# Nanobody mutations at a helical surface of Rpo4

Target, DNA-directed RNA polymerase subunit Rpo4 from Thermofilum sp.: MAHASVSAGCPAVTYISRGLNTLPGSGGSPMKVLNERLVPLPVVARILEEESRKRELSSIEAITLEYAKKFSKFAADDAEELLNELESAGLPTEVAVQIVNVAPETEAELRTILAPLSRTFTADDIKRILSLVIKYKRKEVE

Starting nanobody: DVQLQESGGGLVQAGGSLRLSCAASGSTSFIYRMGWWRQAPGKEREFVARIGAFGNPELADSVKGRFTISIDSAENTLALQMNRLKPEDTAVYYCFAISSRVYWGQGTQVTVSS

In silico complex, binder last:
């Protein structure tokens, strides 16, 4: 049976619904539902930090912000650039966002993320994608 | 989309043990990491533990040596074994899952009496 109990929880909070994924500068009324887009966690963190200066965040929003601050491997601008390059390399947005959120370090990890695509990736494809991830990661300089 | 359901919370004496479970359902093939976060009344939220697709656990310093995180891939169930519980472990424990989105459960209460 494919269905499990759904009574448990709040649906997972994503910052993509209602247009919060778009930057304010995208127009006077950028919040059209038809234009929602997934954004990676580092970008969600930037958005939630800005919202926290205007209002109190919900428990889910606050936990999400704390998670992203603790574990993100990218500055928000670098995450956006990496997302663009992954999409330009032909990856669907959902998978590209997942790659940014997870920040895979090995070919095996990346192949796990790519497996649902039912698409053949050559060793060179995998190395290229992983190189893009490494290119944008924050340096651990401390 | 993914739905997360926590279970196993409750009241326990200090020094005791509890096992939390988090069942994931829905579009679970994209989940790459799962874990636990907690919040005690009046305190800041705190990372507890996470585990990735290859079973490499990461635990907060405050729980290392006492808590163990694991995933049962056959049942799509995340588990947190909590041993040698202290009153300071009293909190609502939230399951999370990471893919293209972040998913959070409703939370389960753990209360450790002195």
């Amino acid at each position: 049976m494919a269905h499990a109990s759904v009574s448990a929880g709040c649906p997972a909070v994503t910052y993509i619904s209602r247009g919060l994924n778009t930057l304010p500068g995208s127009g006077g009324s950028p919040m059209k539902v038809l234009n929602e887009r997934l954004v990676p966690l580092p970008v969600v963190a930037r958005i939630l930090e800005e919202e926290s200066r205007k209002r109190e965040l919900s428990s889910i929003e606050a936990i999400t912000l704390e998670y992203a601050k603790k574990f993100s491997k990218f500055a928000a601008d670098d995450a956006e650039e990496l997302l663009n390059e992954l999409e330009s390399a032909g990856l669907p947005t959902e998978v590209a966002v997942q790659i940014v959120n997870v920040a895979p370090e090995t070919e095996a990890e990346l192949r796990t993320i790519l497996a649902p695509l039912s698409r053949t990736f050559t060793a060179d494809d995998i190395k290229r994608i992983l190189s893009l991830v490494i290119k944008y990661k924050r340096k651990e300089v401390e | 989309d993914v739905q997360l359901q926590e279970s196993g919370g409750g009241l326990v004496q200090a020094g005791g043990s509890l096992r939390l479970s988090c069942a994931a359902s829905g579009s679970t093939s994209f989940i790459y990491r799962m874990g636990w976060w907690r919040q005690a009344p009046g305190k800041e939220r705190e990372f507890v533990a996470r585990i990735g697709a290859f079973g490499n656990p990461e635990l907060a310093d405050s729980v290392k040596g006492r808590f163990t995180i694991s995933i049962d891939s056959a049942e799509n169930t995340l588990a947190l074994q909590m041993n040698r519980l202290k009153p300071e472990d009293t909190a609502v424990y939230y399951c999370f899952a990471i893919s293209s989105r972040v998913y959070w459960g409703q939370g389960t209460q753990v209360t450790v009496s002195s």

The site is mostly helical. The target stretch from I60 to F71 lies against binder framework residues W37, R45 and F47, along with R50 and W104. CDR3 meets target L38, L41, E94 and N101, while CDR1 and CDR2 reach a neighboring surface that includes Q98, V102, E109 and P116. Numbering is sequential along each chain and follows no antibody scheme.

All structures and binding changes described here are computed, not measured. Each mutant is built on and compared with the working design, the best one so far.

## The CDR3 flank and CDR2

Y103E is predicted to impair binding severely. Binder Y103 has no steady contact with the target, and with glutamate in its place the complex cannot be modelled reliably. The new negative charge may be unwelcome here, but the contacts offer no explanation. The starting design is retained.

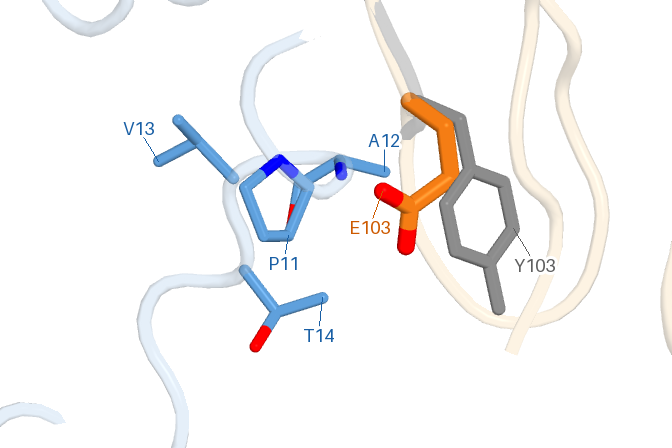
Y103E laid onto the earlier pose near target P11, A12, V13 and T14, with the old side chain gray, the new one orange and target residues blue. Only one of the repeated predictions is pictured each time, with dashes for its possible hydrogen bonds; a bond that most other predictions lack is treated as absent in the text.

With R50V, the modelled interface deteriorates. The arginine hydrogen-bonds to target Y67 and rests against F71, whereas the short, nonpolar valine keeps only the F71 contact. The pose shifts: binder F30 trades target P116 for T112, F54 also reaches T112, and Y32 and R33 lose contacts with target E109 and V102, respectively. Arginine may help hold the binder's orientation, and it stays.

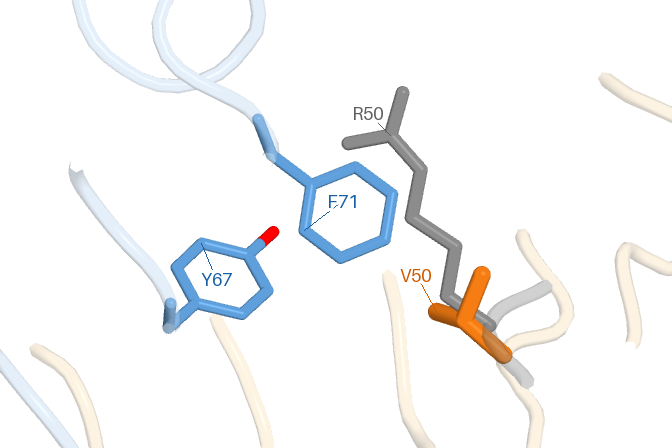
R50V beside target Y67 and F71.

## CDR3 near target E94 and N101

The S100Q mutant is predicted to bind worse. Binder S100 sits against target E94 and hydrogen-bonds to it, with a backbone hydrogen bond to N101 as well. Glutamine gives up these interactions and lies against target L38 and Q98 instead. Binder R101 gains a contact with target A12, but R45 loses its salt bridge to E66. The longer side chain apparently cannot reproduce serine's close fit.

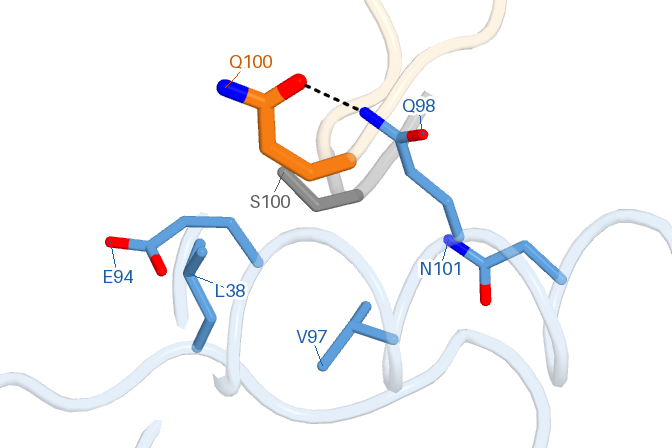
S100Q among target L38, E94, V97, Q98 and N101.

Predicted binding is much weaker for S100K. No dependable pose emerges, so lysine's contacts cannot be described. A positive charge might seem a natural partner for target E94, but both substitutions suggest that this position needs a small side chain. Serine is kept.

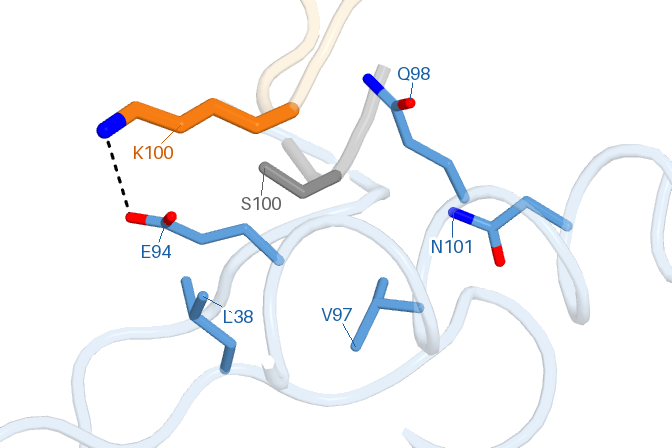
S100K with target L38, E94, V97, Q98 and N101.

## The CDR1 edge

S29R leaves predicted binding essentially unchanged. Binder S29 makes no consistent contact, and arginine only grazes target P116, while binder F54 picks up T112. The long side chain probably remains largely in solvent.

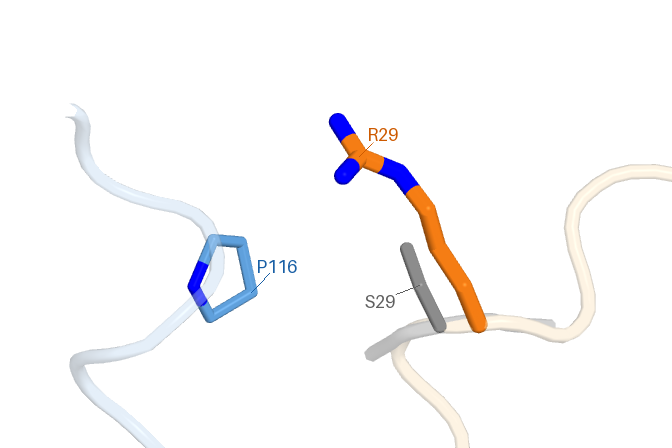
S29R near target P116.

S29Y likewise makes little difference to the modelled interface. The tyrosine ring settles against target E94 and P116 and the pose shifts, yet the added contact brings no net benefit. Neither mutation at position 29 is carried forward.

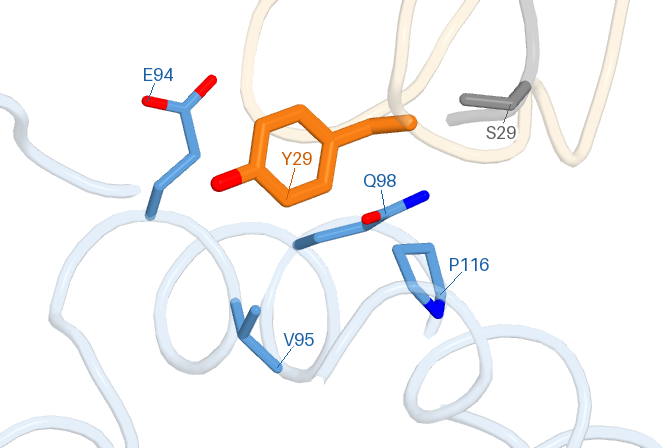
S29Y with target E94, V95, Q98 and P116.

F30I is predicted to improve binding. Binder F30 lies against target P116 and forms a backbone hydrogen bond to Q98, while isoleucine only brushes T112. These contacts do not account for the gain, although a smaller, branched side chain may let CDR1 sit more comfortably. The Q98 bond, which needs no particular side chain, reappears in later models. F30I enters the working design.

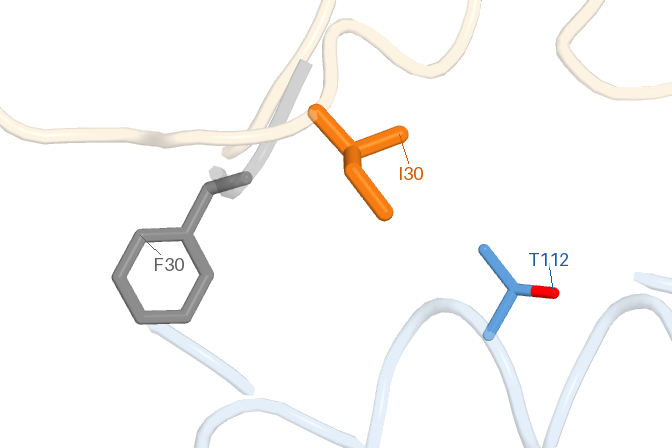
F30I near target T112, with the previous binder laid onto the new pose.

## CDR3 near target L38 and L41

The modelled interface improves with V102L. Valine at this binder position touches only target L41. Leucine, one carbon longer, keeps that contact and extends to T64 and Y67, while binder I98 gains contacts with target L41 and N101. The likely benefit is fuller nonpolar packing between L41 and the helix carrying Y67. V102L joins F30I in the working design.

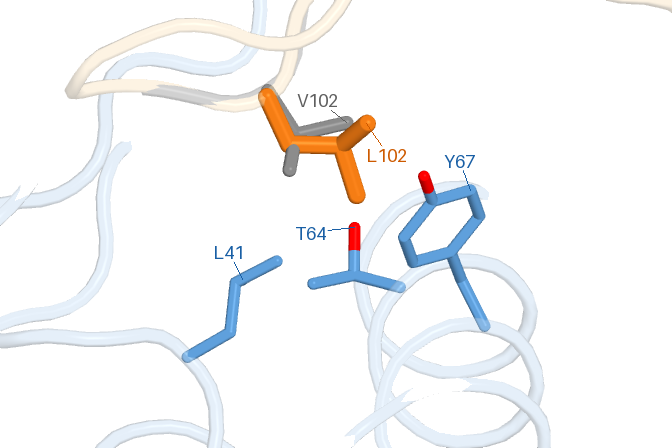
V102L against target L41, T64 and Y67.

R101K is predicted to bind about as well as the working design. In this comparison, binder R101 hydrogen-bonds to target T22 and leans on L38. Lysine preserves the charge and the L38 contact, loses the hydrogen bond and adds packing against A12. The T22 bond therefore seems dispensable, but with no gain the arginine remains.

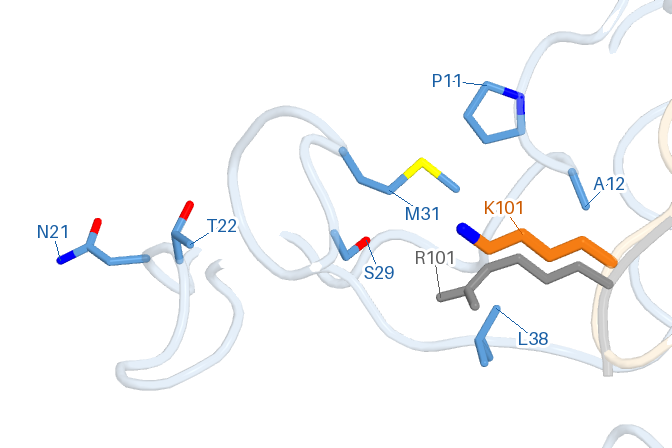
R101K with target P11, A12, N21, T22, S29, M31 and L38.

## CDR1 and CDR2 near target V102 and E109

Predicted binding is stronger with Y32S. The tyrosine lies across target V102, T112 and I113. Serine retains only V102 from that patch and adds a hydrogen bond to Q98. As the pose shifts, binder R33 forms a salt bridge with target E109, while F54 leaves T112 and I98 leaves Y67. Removing the ring may let the loop settle into a better polar fit despite the lost packing. Y32S is added to the working design.

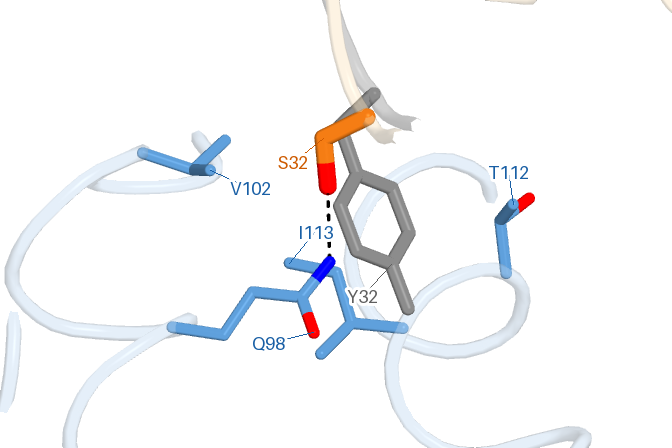
Y32S with target Q98, V102, T112 and I113.

R33P is predicted to impair binding. Binder R33 hydrogen-bonds to the backbone of target V102 and pairs with E109, whereas proline simply rests against V102. The effect spreads along CDR1: I30 and S32 lose their hydrogen bonds to target Q98, and S32 loses its V102 contact. New packing of binder I98 on Y67 and S99 on Q98 does not compensate. Proline's constrained backbone may distort the loop, and the mutation is dropped.

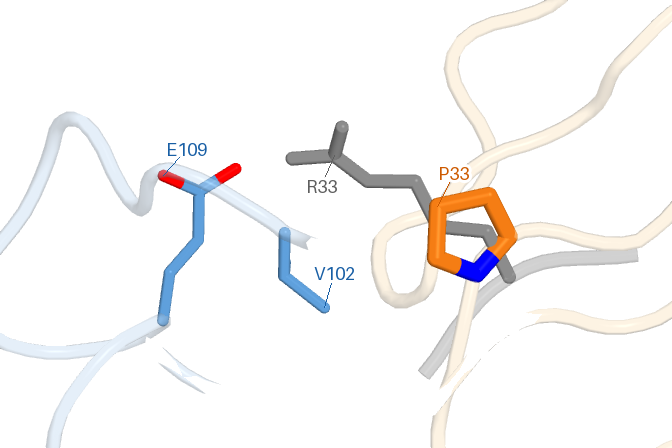
R33P beside target V102 and E109.

With F54N, the modelled interface is about as good as before. The phenylalanine in CDR2 covers target A108 and E109, while the smaller, polar asparagine makes only glancing contact with E109. The ring's packing appears to contribute little, and the working design is unchanged.

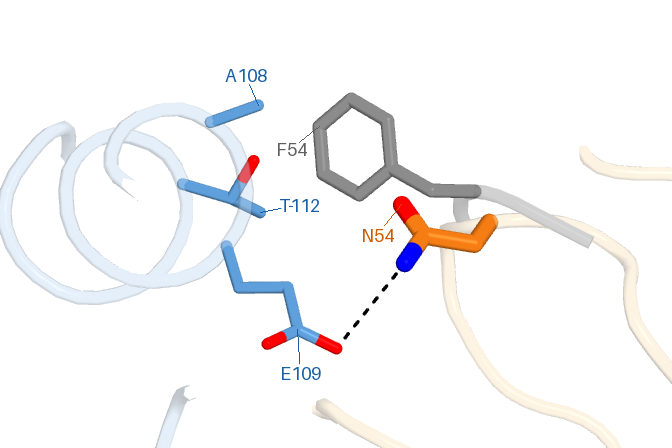
F54N near target A108, E109 and T112.

R33G has no appreciable effect on predicted binding. Glycine gives up both the V102 hydrogen bond and the E109 salt bridge, and binder R50 loses its hydrogen bond to target Y67. The proline result thus more likely reflects loop distortion than loss of arginine. By the same reasoning, the salt bridge is unlikely to explain the Y32S gain, and the Y67 bond alone is unlikely to explain the R50V loss. R33 is retained.

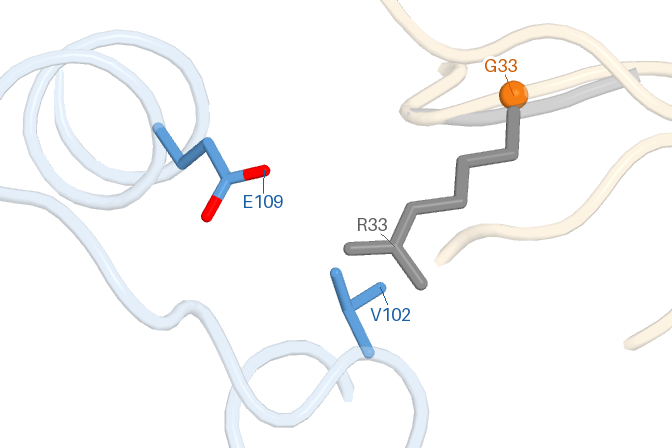
R33G beside target V102 and E109.

## CDR3 near the target's N-terminal loop

The R101M mutant shows no clear change in predicted binding. In the current pose, binder R101 contacts target L38 and forms a salt bridge with E94. Uncharged methionine keeps L38 and adds C10, while binder Y103 gains a contact with target G9. Arginine, lysine and methionine all reach L38, which suggests that a long side chain suffices here without a charge. The mutation is not adopted.

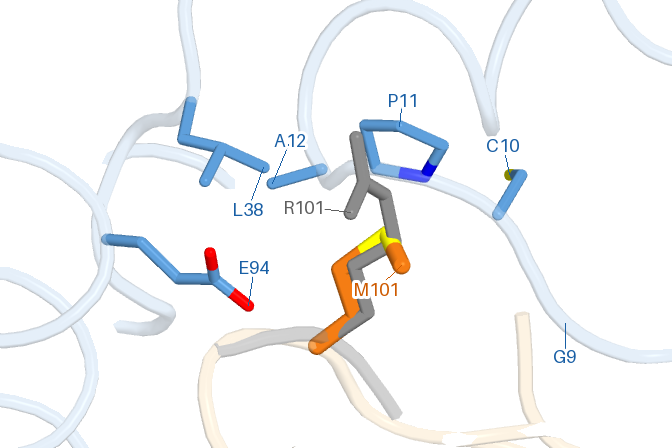
R101M with target G9, C10, P11, A12, L38 and E94.

Y103V is predicted to bind much as the working design does, and is also set aside. Tyrosine has no persistent target contact, and valine only skims target G9 and P11, while binder I98 regains Y67. The ring seems unnecessary, so the large loss with glutamate may stem from its charge, although that mutant was built on an earlier design.

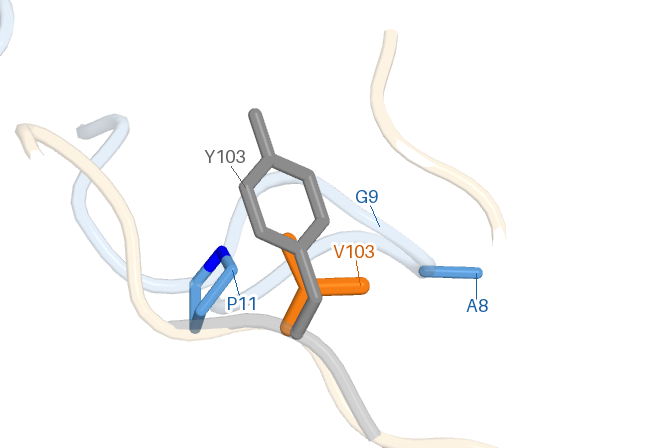
Y103V near target A8, G9 and P11.

## The resulting complex

The best design overall carries F30I+Y32S+V102L. It is predicted to bind far better than the starting nanobody, and its interface is modelled with confidence.

Final nanobody: DVQLQESGGGLVQAGGSLRLSCAASGSTSIISRMGWWRQAPGKEREFVARIGAFGNPELADSVKGRFTISIDSAENTLALQMNRLKPEDTAVYYCFAISSRLYWGQGTQVTVSS

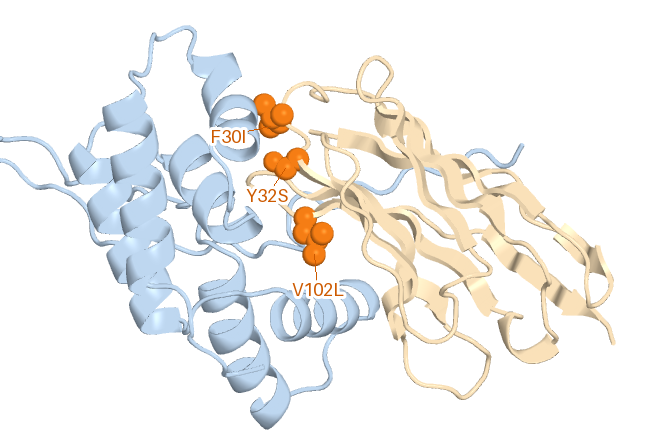
The whole final complex, with the target pale blue, the binder pale orange and the side chains that differ from the start as orange spheres.

## What the predictions favor at this site

The modelled interface centers on the target's I60 to F71 stretch, covered by binder W37, F47, F96 and W104. These aromatic residues were never mutated, so their role is inferred from contacts alone. Beside them, the predictions favor arginine over valine at binder position 50 and leucine over valine at 102, where the longer nonpolar side chain spans target L41, T64 and Y67.

Around target E94, Q98 and N101, the predictions favor compact side chains and close hydrogen bonds: serine at binder positions 32 and 100, and isoleucine rather than phenylalanine at 30. Binder positions 29, 54 and 101 tolerate the substitutions tried, and the salt bridges from R33 and R101 each appear dispensable. The changes to avoid are long side chains at 100, proline at 33, valine at 50 and glutamate at 103.